Student: The target is a bacterial 2-dehydropantoate 2-reductase: MAWRKLLQNAVAGLMVLTGRRAGMFAREDITALGLAYLRECLQVARAEGAALSENVPEEIIAGFHRAPADLSTSILIDRLNGRPLEWDIRNGVVQRRGRQHGIPTPLSDIIVPLLAAASDGPG

The starting design is a 66-residue minibinder: SLTPAERRELMKDSYQIYMFELEEVEEIAKAAGGNPSQDDREEIADSKADMQRAADYYMELLKQSQ

In silico complex, binder last:
Amino acid sequence: MAWRKLLQNAVAGLMVLTGRRAGMFAREDITALGLAYLRECLQVARAEGAALSENVPEEIIAGFHRAPADLSTSILIDRLNGRPLEWDIRNGVVQRRGRQHGIPTPLSDIIVPLLAAASDGPG
Amino acid sequence: SLTPAERRELMKDSYQIYMFELEEVEEIAKAAGGNPSQDDREEIADSKADMQRAADYYMELLKQSQ
């Protein structure tokens, strides 16, 4: 499993929830939230055997800081190719594997149901 | 149906995603120094698949504009 890319796509879920693009990470509070969430995801990935450094969360956020402010997510590509919304196979995997390893995932416990609700439509 | 302006914005989005993923591939390859691990190869393959999907969508939109 490509764990670094999974982490990057998982935190990009914040763009899905807010309807904002990569420029949202210029906000200090969003950077702080993203780093906290990525550190939670990293703990789970490492328990799964991923050889990811402790600096991966900062590297991922720095990448969004360098990206064009209007960079969209890969969700556009996946939706147009008929793939399911990525929350279950990415954000949900972190939550499920964390539970299997006895690792608390408090941010995933919030983010996953929000993404699931967003995926259900405007209802 | 997409307006010409909406199509143009989606083409820009697809180009930006392609370039972002290309940079990820290049960064992994640079760090590996010609000796990528199995994990590196999986990361590169996943990013290249996203590049291909972005390129395919860009071309689809371009064809619609003709």
């Amino acid at each position: 499993m490509a764990w670094r890319k999974l982490l990057q796509n998982a935190v990009a879920g914040l763009m899905v929830l807010t309807g904002r693009r990569a420029g949202m990470f210029a906000r200090e509070d969003i950077t702080a939230l993203g780093l906290a969430y990525l550190r939670e995801c990293l703990q789970v990935a490492r328990a799964e055997g991923a050889a990811l450094s402790e600096n991966v969360p900062e590297e991922i956020i720095a990448g969004f800081h360098r990206a064009p402010a209007d960079l969209s997510t890969s969700i556009l590509i996946d939706r147009l190719n008929g793939r399911p919304l990525e929350w279950d196979i990415r954000n949900g995997v972190v939550q499920r594997r964390g539970r299997q390893h006895g690792i608390p995932t408090p941010l995933s416990d919030i983010i996953v149901p929000l993404l699931a609700a967003a995926s259900d439509g405007p209802g | 149906s997409l307006t010409p302006a909406e199509r143009r914005e989606l083409m820009k989005d697809s180009y930006q995603i392609y370039m972002f993923e290309l940079e990820e591939v290049e960064e992994i390859a640079k760090a590996a120094g010609g000796n990528p691990s199995q994990d590196d190869r999986e990361e590169i393959a996943d990013s290249k698949a996203d590049m291909q999907r972005a390129a395919d969508y860009y071309m689809e939109l371009l064809k619609q504009s003709q």

How does it sit on the target?

Tutor: Every structure and outcome here is a computed prediction, not a laboratory measurement. Two binder helices form the interface. On the first, Phe20 nestles against target Gln8, Ala67 and Leu71, flanked by salt bridges. On the second, Glu43 hydrogen-bonds to the backbone of target Trp3, Arg4 and Lys5. Each round makes one substitution in the best design so far, called the reference.

Student: Binder Lys12, on the first helix, forms a salt bridge with target Asp70. With K12R, would the binder hold on more firmly?

Tutor: No, it is predicted to hold about as firmly as before. Arg12 finds no lasting partner, which suggests that this bridge contributes little. Lys12 stays.

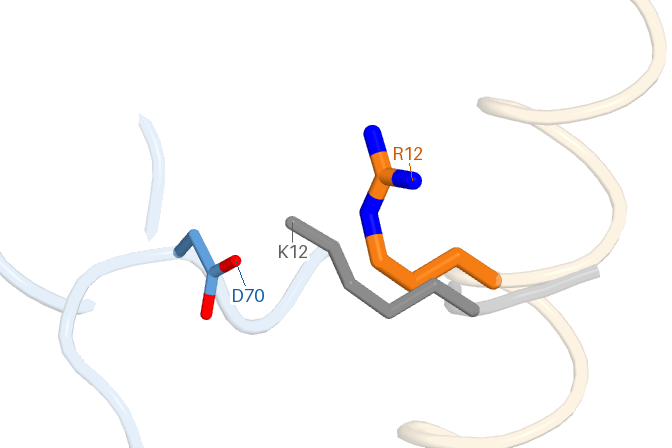
K12R is shown with the old side chain in gray, the new one in orange and target Asp70 in blue. Dashes in these pictures mark polar contacts in a single prediction; the discussion ignores those that don't recur across predictions.

Student: Binder Ala54, on the second helix, just grazes target Ile77. Is binding lost with A54H?

Tutor: No, predicted binding is preserved. His54 rests against target Ser74 and binder Tyr57 reaches target Asn81, but binder Lys12 comes near the similarly charged target Arg21. These effects may cancel, and the reference is unchanged.

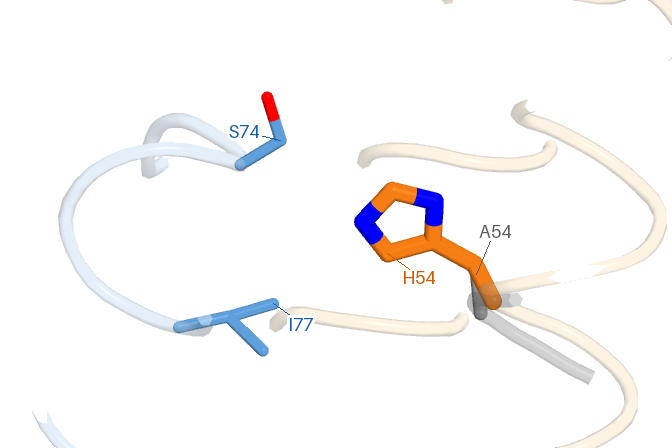
A54H is shown with target Ser74 and Ile77.

Student: Binder Asp46, on the same helix, lies against target Ala2 and Lys5. Would you expect D46Y to destabilise the complex?

Tutor: No, its stability is expected to stay the same. Tyr46 touches the same residues, so the ring apparently adds little. Asp46 remains.

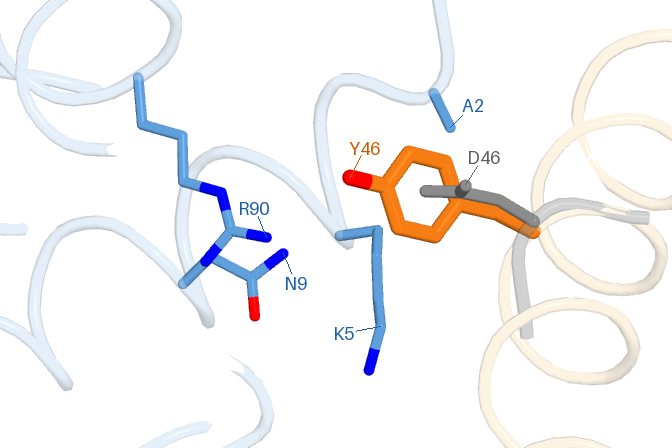
D46Y appears among target Ala2, Lys5, Asn9 and Arg90.

Student: Binder Phe20 has its ring against target Gln8, Ala67 and Leu71. Does F20S sacrifice binding strength?

Tutor: Yes, predicted strength falls sharply, so Phe20 stays. The variant cannot be placed reliably on the target. A small, polar serine probably cannot replace the broad nonpolar surface that the ring buries.

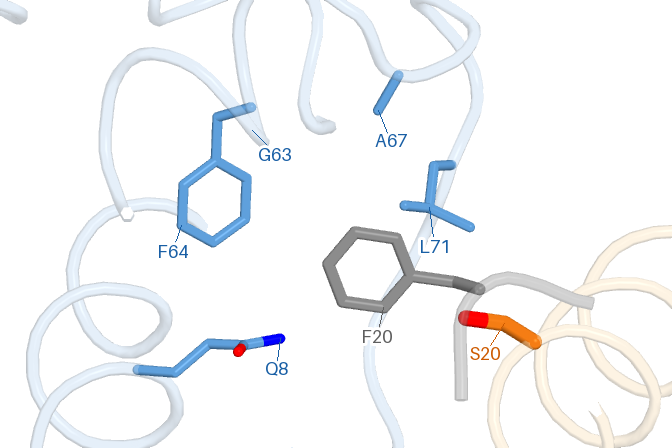
F20S is shown with target Gln8, Gly63, Phe64, Ala67 and Leu71.

Student: Binder Tyr57, on the second helix, leans on target Leu80. Is binding stronger or weaker with Y57I?

Tutor: Neither; it is predicted to be about equal. Ile57 touches target Ile77 and Leu80, so this nonpolar patch seems to accept either a ring or a branched chain. The reference keeps tyrosine.

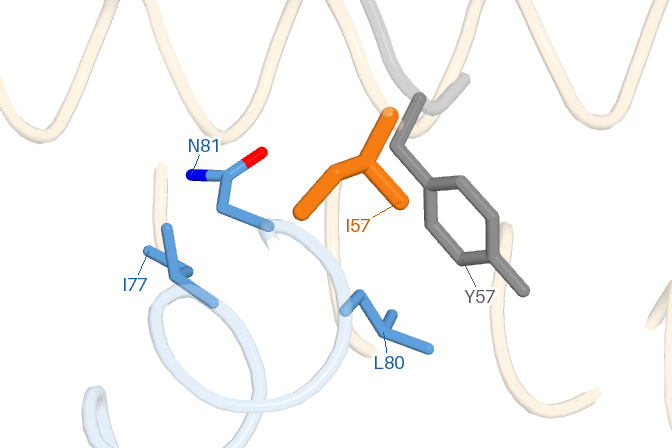
Y57I appears beside target Ile77, Leu80 and Asn81.

Student: Binder Glu27, on the first helix, makes a salt bridge with target Arg66. Is E27V likely to hurt the interaction?

Tutor: No, it is predicted to help, and this variant becomes the reference. Val27 has no steady contact, but binder Glu23 takes over the bridge and binder Phe20 now reaches target Phe64. The benefit may be indirect, with the helix settling better when Arg66 changes partners.

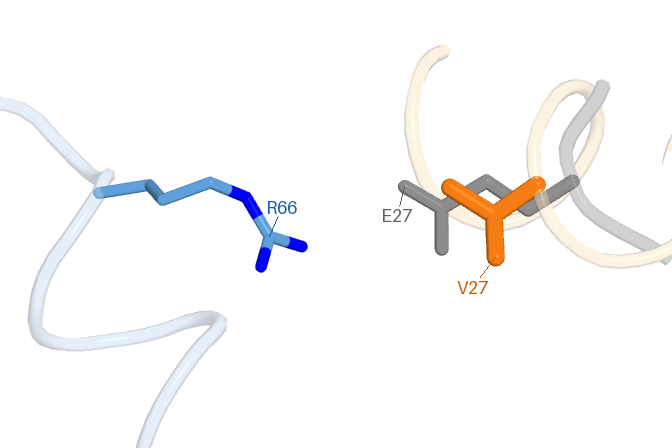
E27V is shown with target Arg66.

Student: Binder Asp39, early in the second helix, only brushes target Ala51. Would D39W give a firmer hold?

Tutor: No, the predicted hold is less firm, and Asp39 stays. Trp39 does lie against target Gly49 and Ala50, but that packing apparently cannot make up for losing a small, charged side chain.

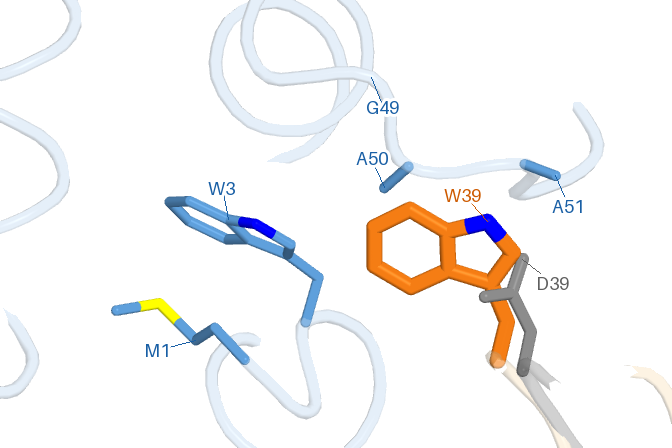
D39W appears among target Met1, Trp3, Gly49, Ala50 and Ala51.

Student: Starting again from binder Asp39 and its faint contact with target Ala51, is binding lost with D39V?

Tutor: Yes, predicted binding declines, so the reference stands. Val39 makes no lasting contact, although binder Tyr57 gains a hydrogen bond to target Asn81. With both large and small nonpolar replacements faring worse, aspartate's polarity may matter, though its contacts here don't show why.

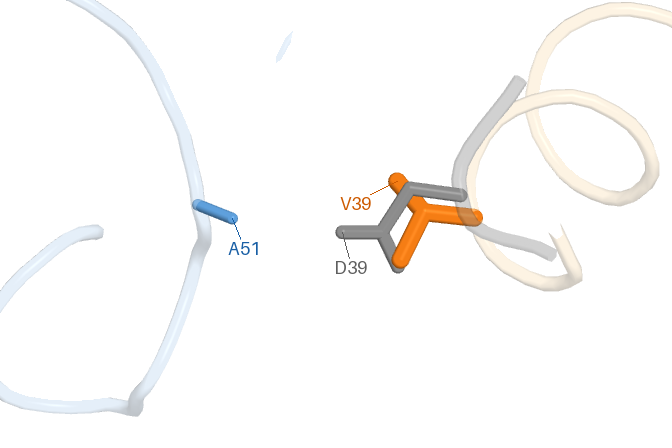
D39V is shown with target Ala51.

Student: Binder Asp13, on the first helix, pairs with target Arg21 and touches target Ser72. Would you expect D13S to destabilise the complex?

Tutor: No, modelled stability is about the same. Ser13 only skims those residues, so this salt bridge looks dispensable, perhaps because water satisfies the charges nearly as well. The substitution is not carried forward.

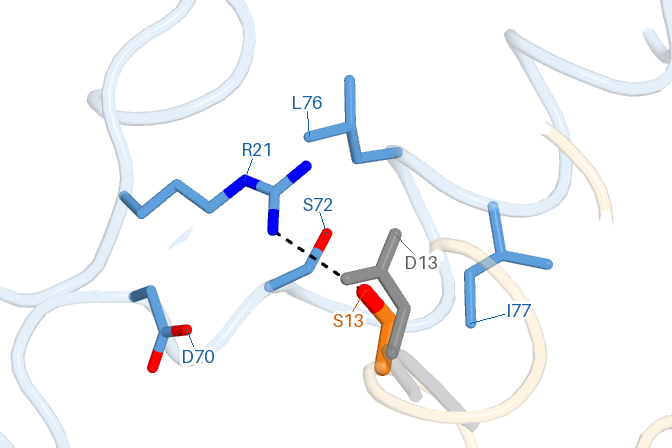
D13S appears among target Arg21, Asp70, Ser72, Leu76 and Ile77.

Student: In the reference, binder Glu42 on the second helix scarcely reaches target Met1 and Ala2. Does E42Y sacrifice binding strength?

Tutor: Yes, computed strength drops, so Glu42 remains. Tyr42 touches the same residues just as lightly, and the contacts leave the decline unexplained.

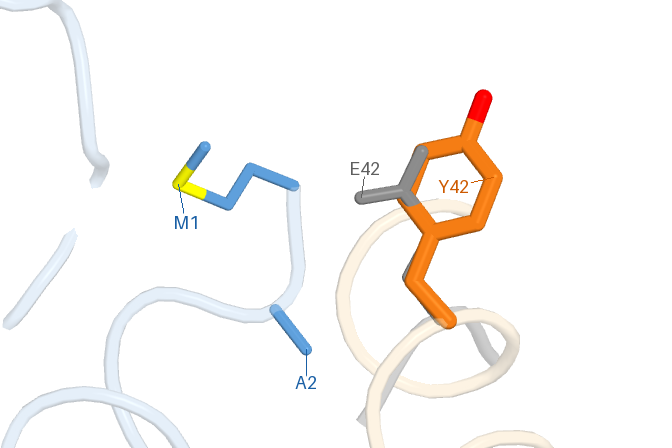
E42Y is shown with target Met1 and Ala2.

Student: Binder Phe20 now contacts target Gln8, Phe64, Ala67 and Leu71. Which word fits binding with F20Y, stronger or weaker?

Tutor: Weaker, by prediction, so phenylalanine stays. Tyr20 loses target Phe64 while keeping the other contacts, and binder Glu23 loses its bridge to target Arg66. The added hydroxyl may fit poorly in this largely nonpolar site and nudge the helix.

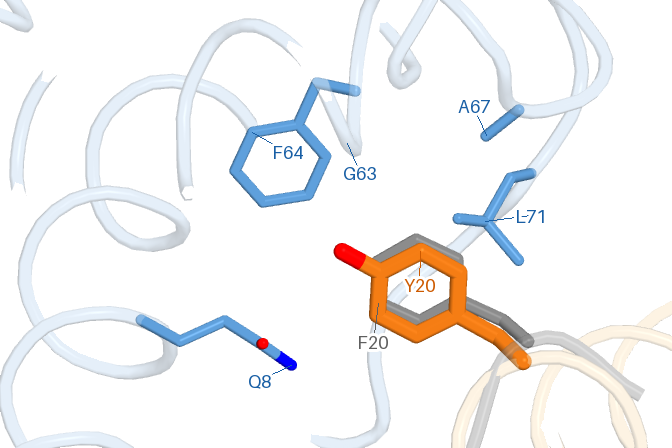
F20Y appears among target Gln8, Gly63, Phe64, Ala67 and Leu71.

Student: With binder Phe20 still against those same target residues, is F20L likely to hurt the interaction?

Tutor: Yes, the predicted harm is large, and the reference stands. No dependable bound arrangement emerges. Leucine is nonpolar too, so considering it alongside serine and tyrosine, I infer that the site needs a flat ring without a polar tip.

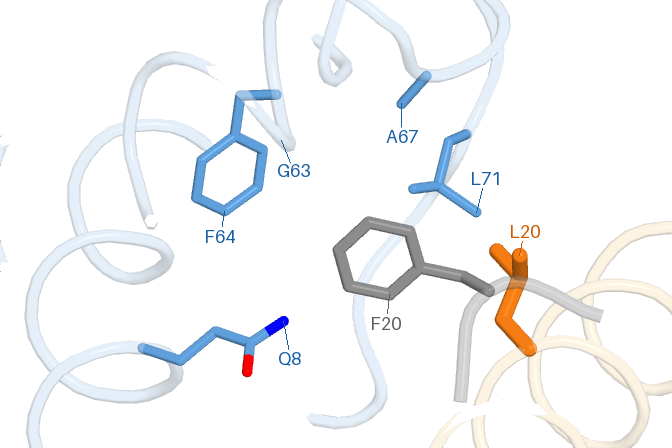
F20L is shown with target Gln8, Gly63, Phe64, Ala67 and Leu71.

Student: Binder Glu43 lies against target Ala2 and Arg4 and hydrogen-bonds to the target backbone from Trp3 to Lys5. With E43K, would the binder hold more firmly?

Tutor: No, less firmly in the prediction, so lysine is not kept. Lys43 touches target Arg4 and Lys5 without those hydrogen bonds. Other contacts shift, including a new bridge from binder Glu24 to target Arg66. A long, positive side chain probably sits badly beside two positive target residues.

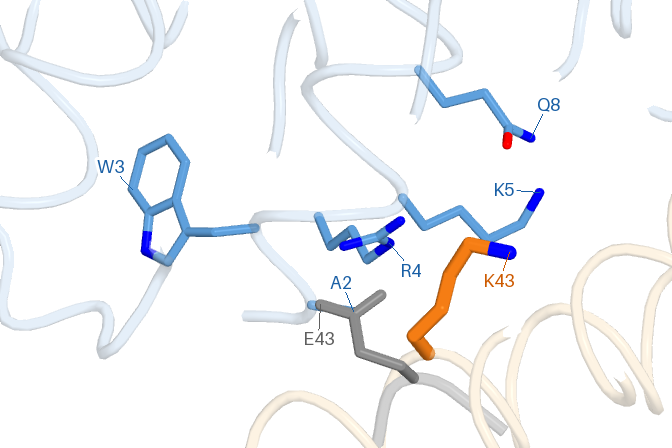
E43K appears among target Ala2, Trp3, Arg4, Lys5 and Gln8.

Student: Binder Ser47, one helical turn along, makes only glancing contact with target Lys5. Is binding lost with S47E?

Tutor: No, it is predicted to be preserved. Glu47 lies along target Lys5 and forms a salt bridge with it. That lysine has binder Glu21 and Asp50 as partners from the start, so another acid may be redundant. Ser47 stays.

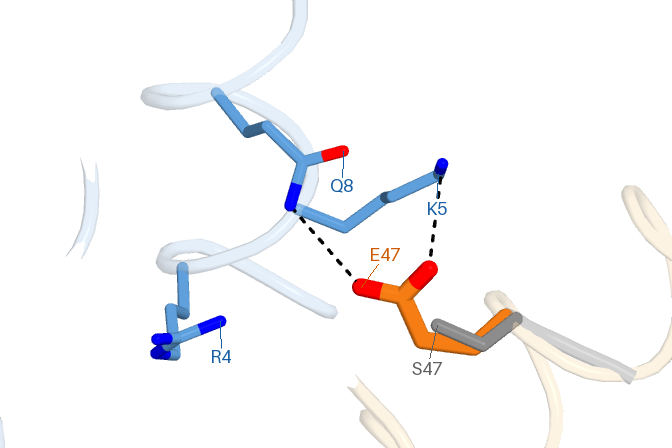
S47E is shown with target Arg4, Lys5 and Gln8.

Student: Binder Glu43 still touches target Ala2 and Arg4 and makes its backbone hydrogen bonds. Would you expect E43S to destabilise the complex?

Tutor: No, the complex is predicted to be much more stable, making this the reference. Ser43 keeps a hydrogen bond to the backbone of target Lys5. Binder Asp39 now touches target Ala2 and bonds to the backbone of target Trp3, while binder Ile28 meets target Arg4. Binder Asp46 and Asp50 lose some packing. Unlike glutamate or lysine, serine may be short enough to let its neighbours close in.

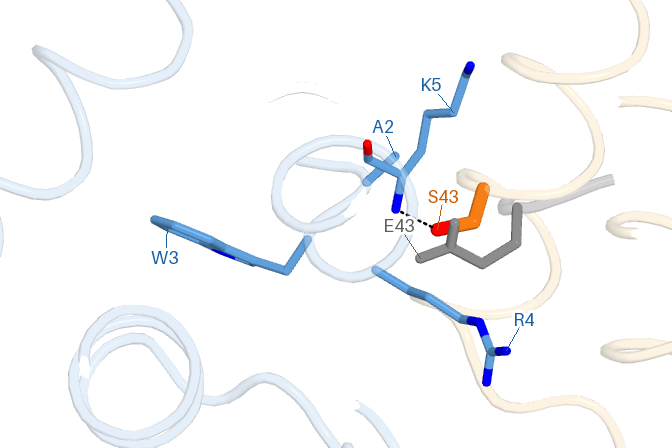
E43S appears beside target Ala2, Trp3, Arg4 and Lys5.

Student: Binder Glu23, on the first helix, holds the salt bridge to target Arg66. Does E23D sacrifice binding strength?

Tutor: No, predicted strength improves, and this becomes the reference. Asp23 keeps the bridge, while binder Val27 reaches target Glu59 and binder Asp39 reaches target Leu52. The same charge on a chain one carbon shorter probably draws the surfaces together.

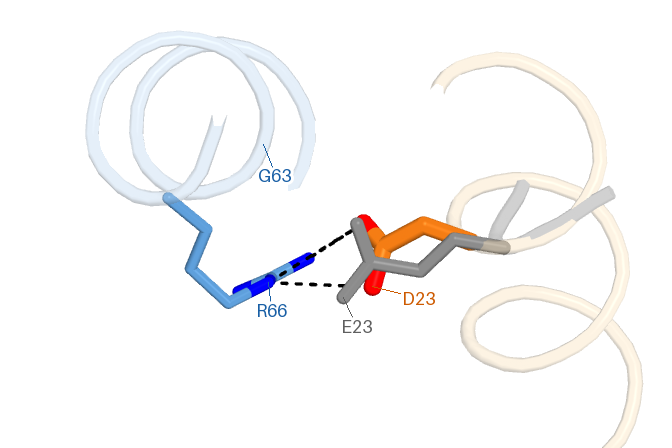
E23D is shown with target Gly63 and Arg66.

Student: Which design ranks best overall?

Tutor: The one carrying E27V, E43S and E23D. Its interface is confidently modelled, and it is predicted to bind far better than the start: SLTPAERRELMKDSYQIYMFELDEVEVIAKAAGGNPSQDDRESIADSKADMQRAADYYMELLKQSQ

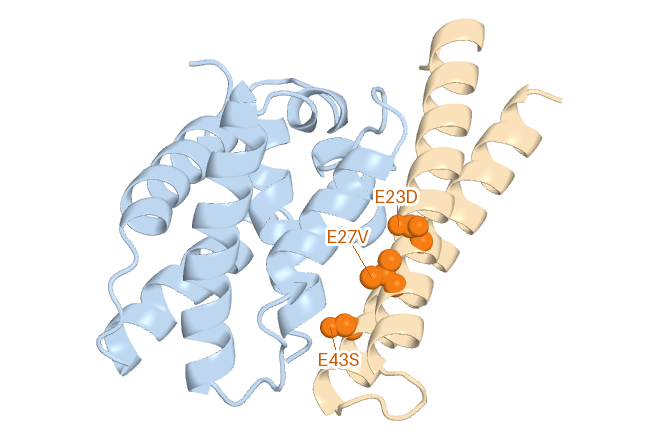
The whole final complex shows the target in pale blue and the binder in pale orange, with the side chains changed by E23D, E27V and E43S as orange spheres.

Student: What does this target want from a binder?

Tutor: The predictions favor phenylalanine at binder position 20, seated against target Gln8, Phe64, Ala67 and Leu71. Nearby, they favor a short acid at binder position 23 to meet target Arg66, and valine over glutamate at 27. On the binder's second helix, they favor a small, polar serine at 43 with Asp39 and Glu42 retained; in the best design, all three hydrogen-bond to the backbone at the start of the target chain.

They argue against losing or hydroxylating the ring at binder position 20, and against nonpolar residues at 39, tyrosine at 42 and lysine at 43. The substitutions tried at 12, 13, 46, 47, 54 and 57 make little difference. Overall, the predictions favor a close fit over extra bulk or extra salt bridges.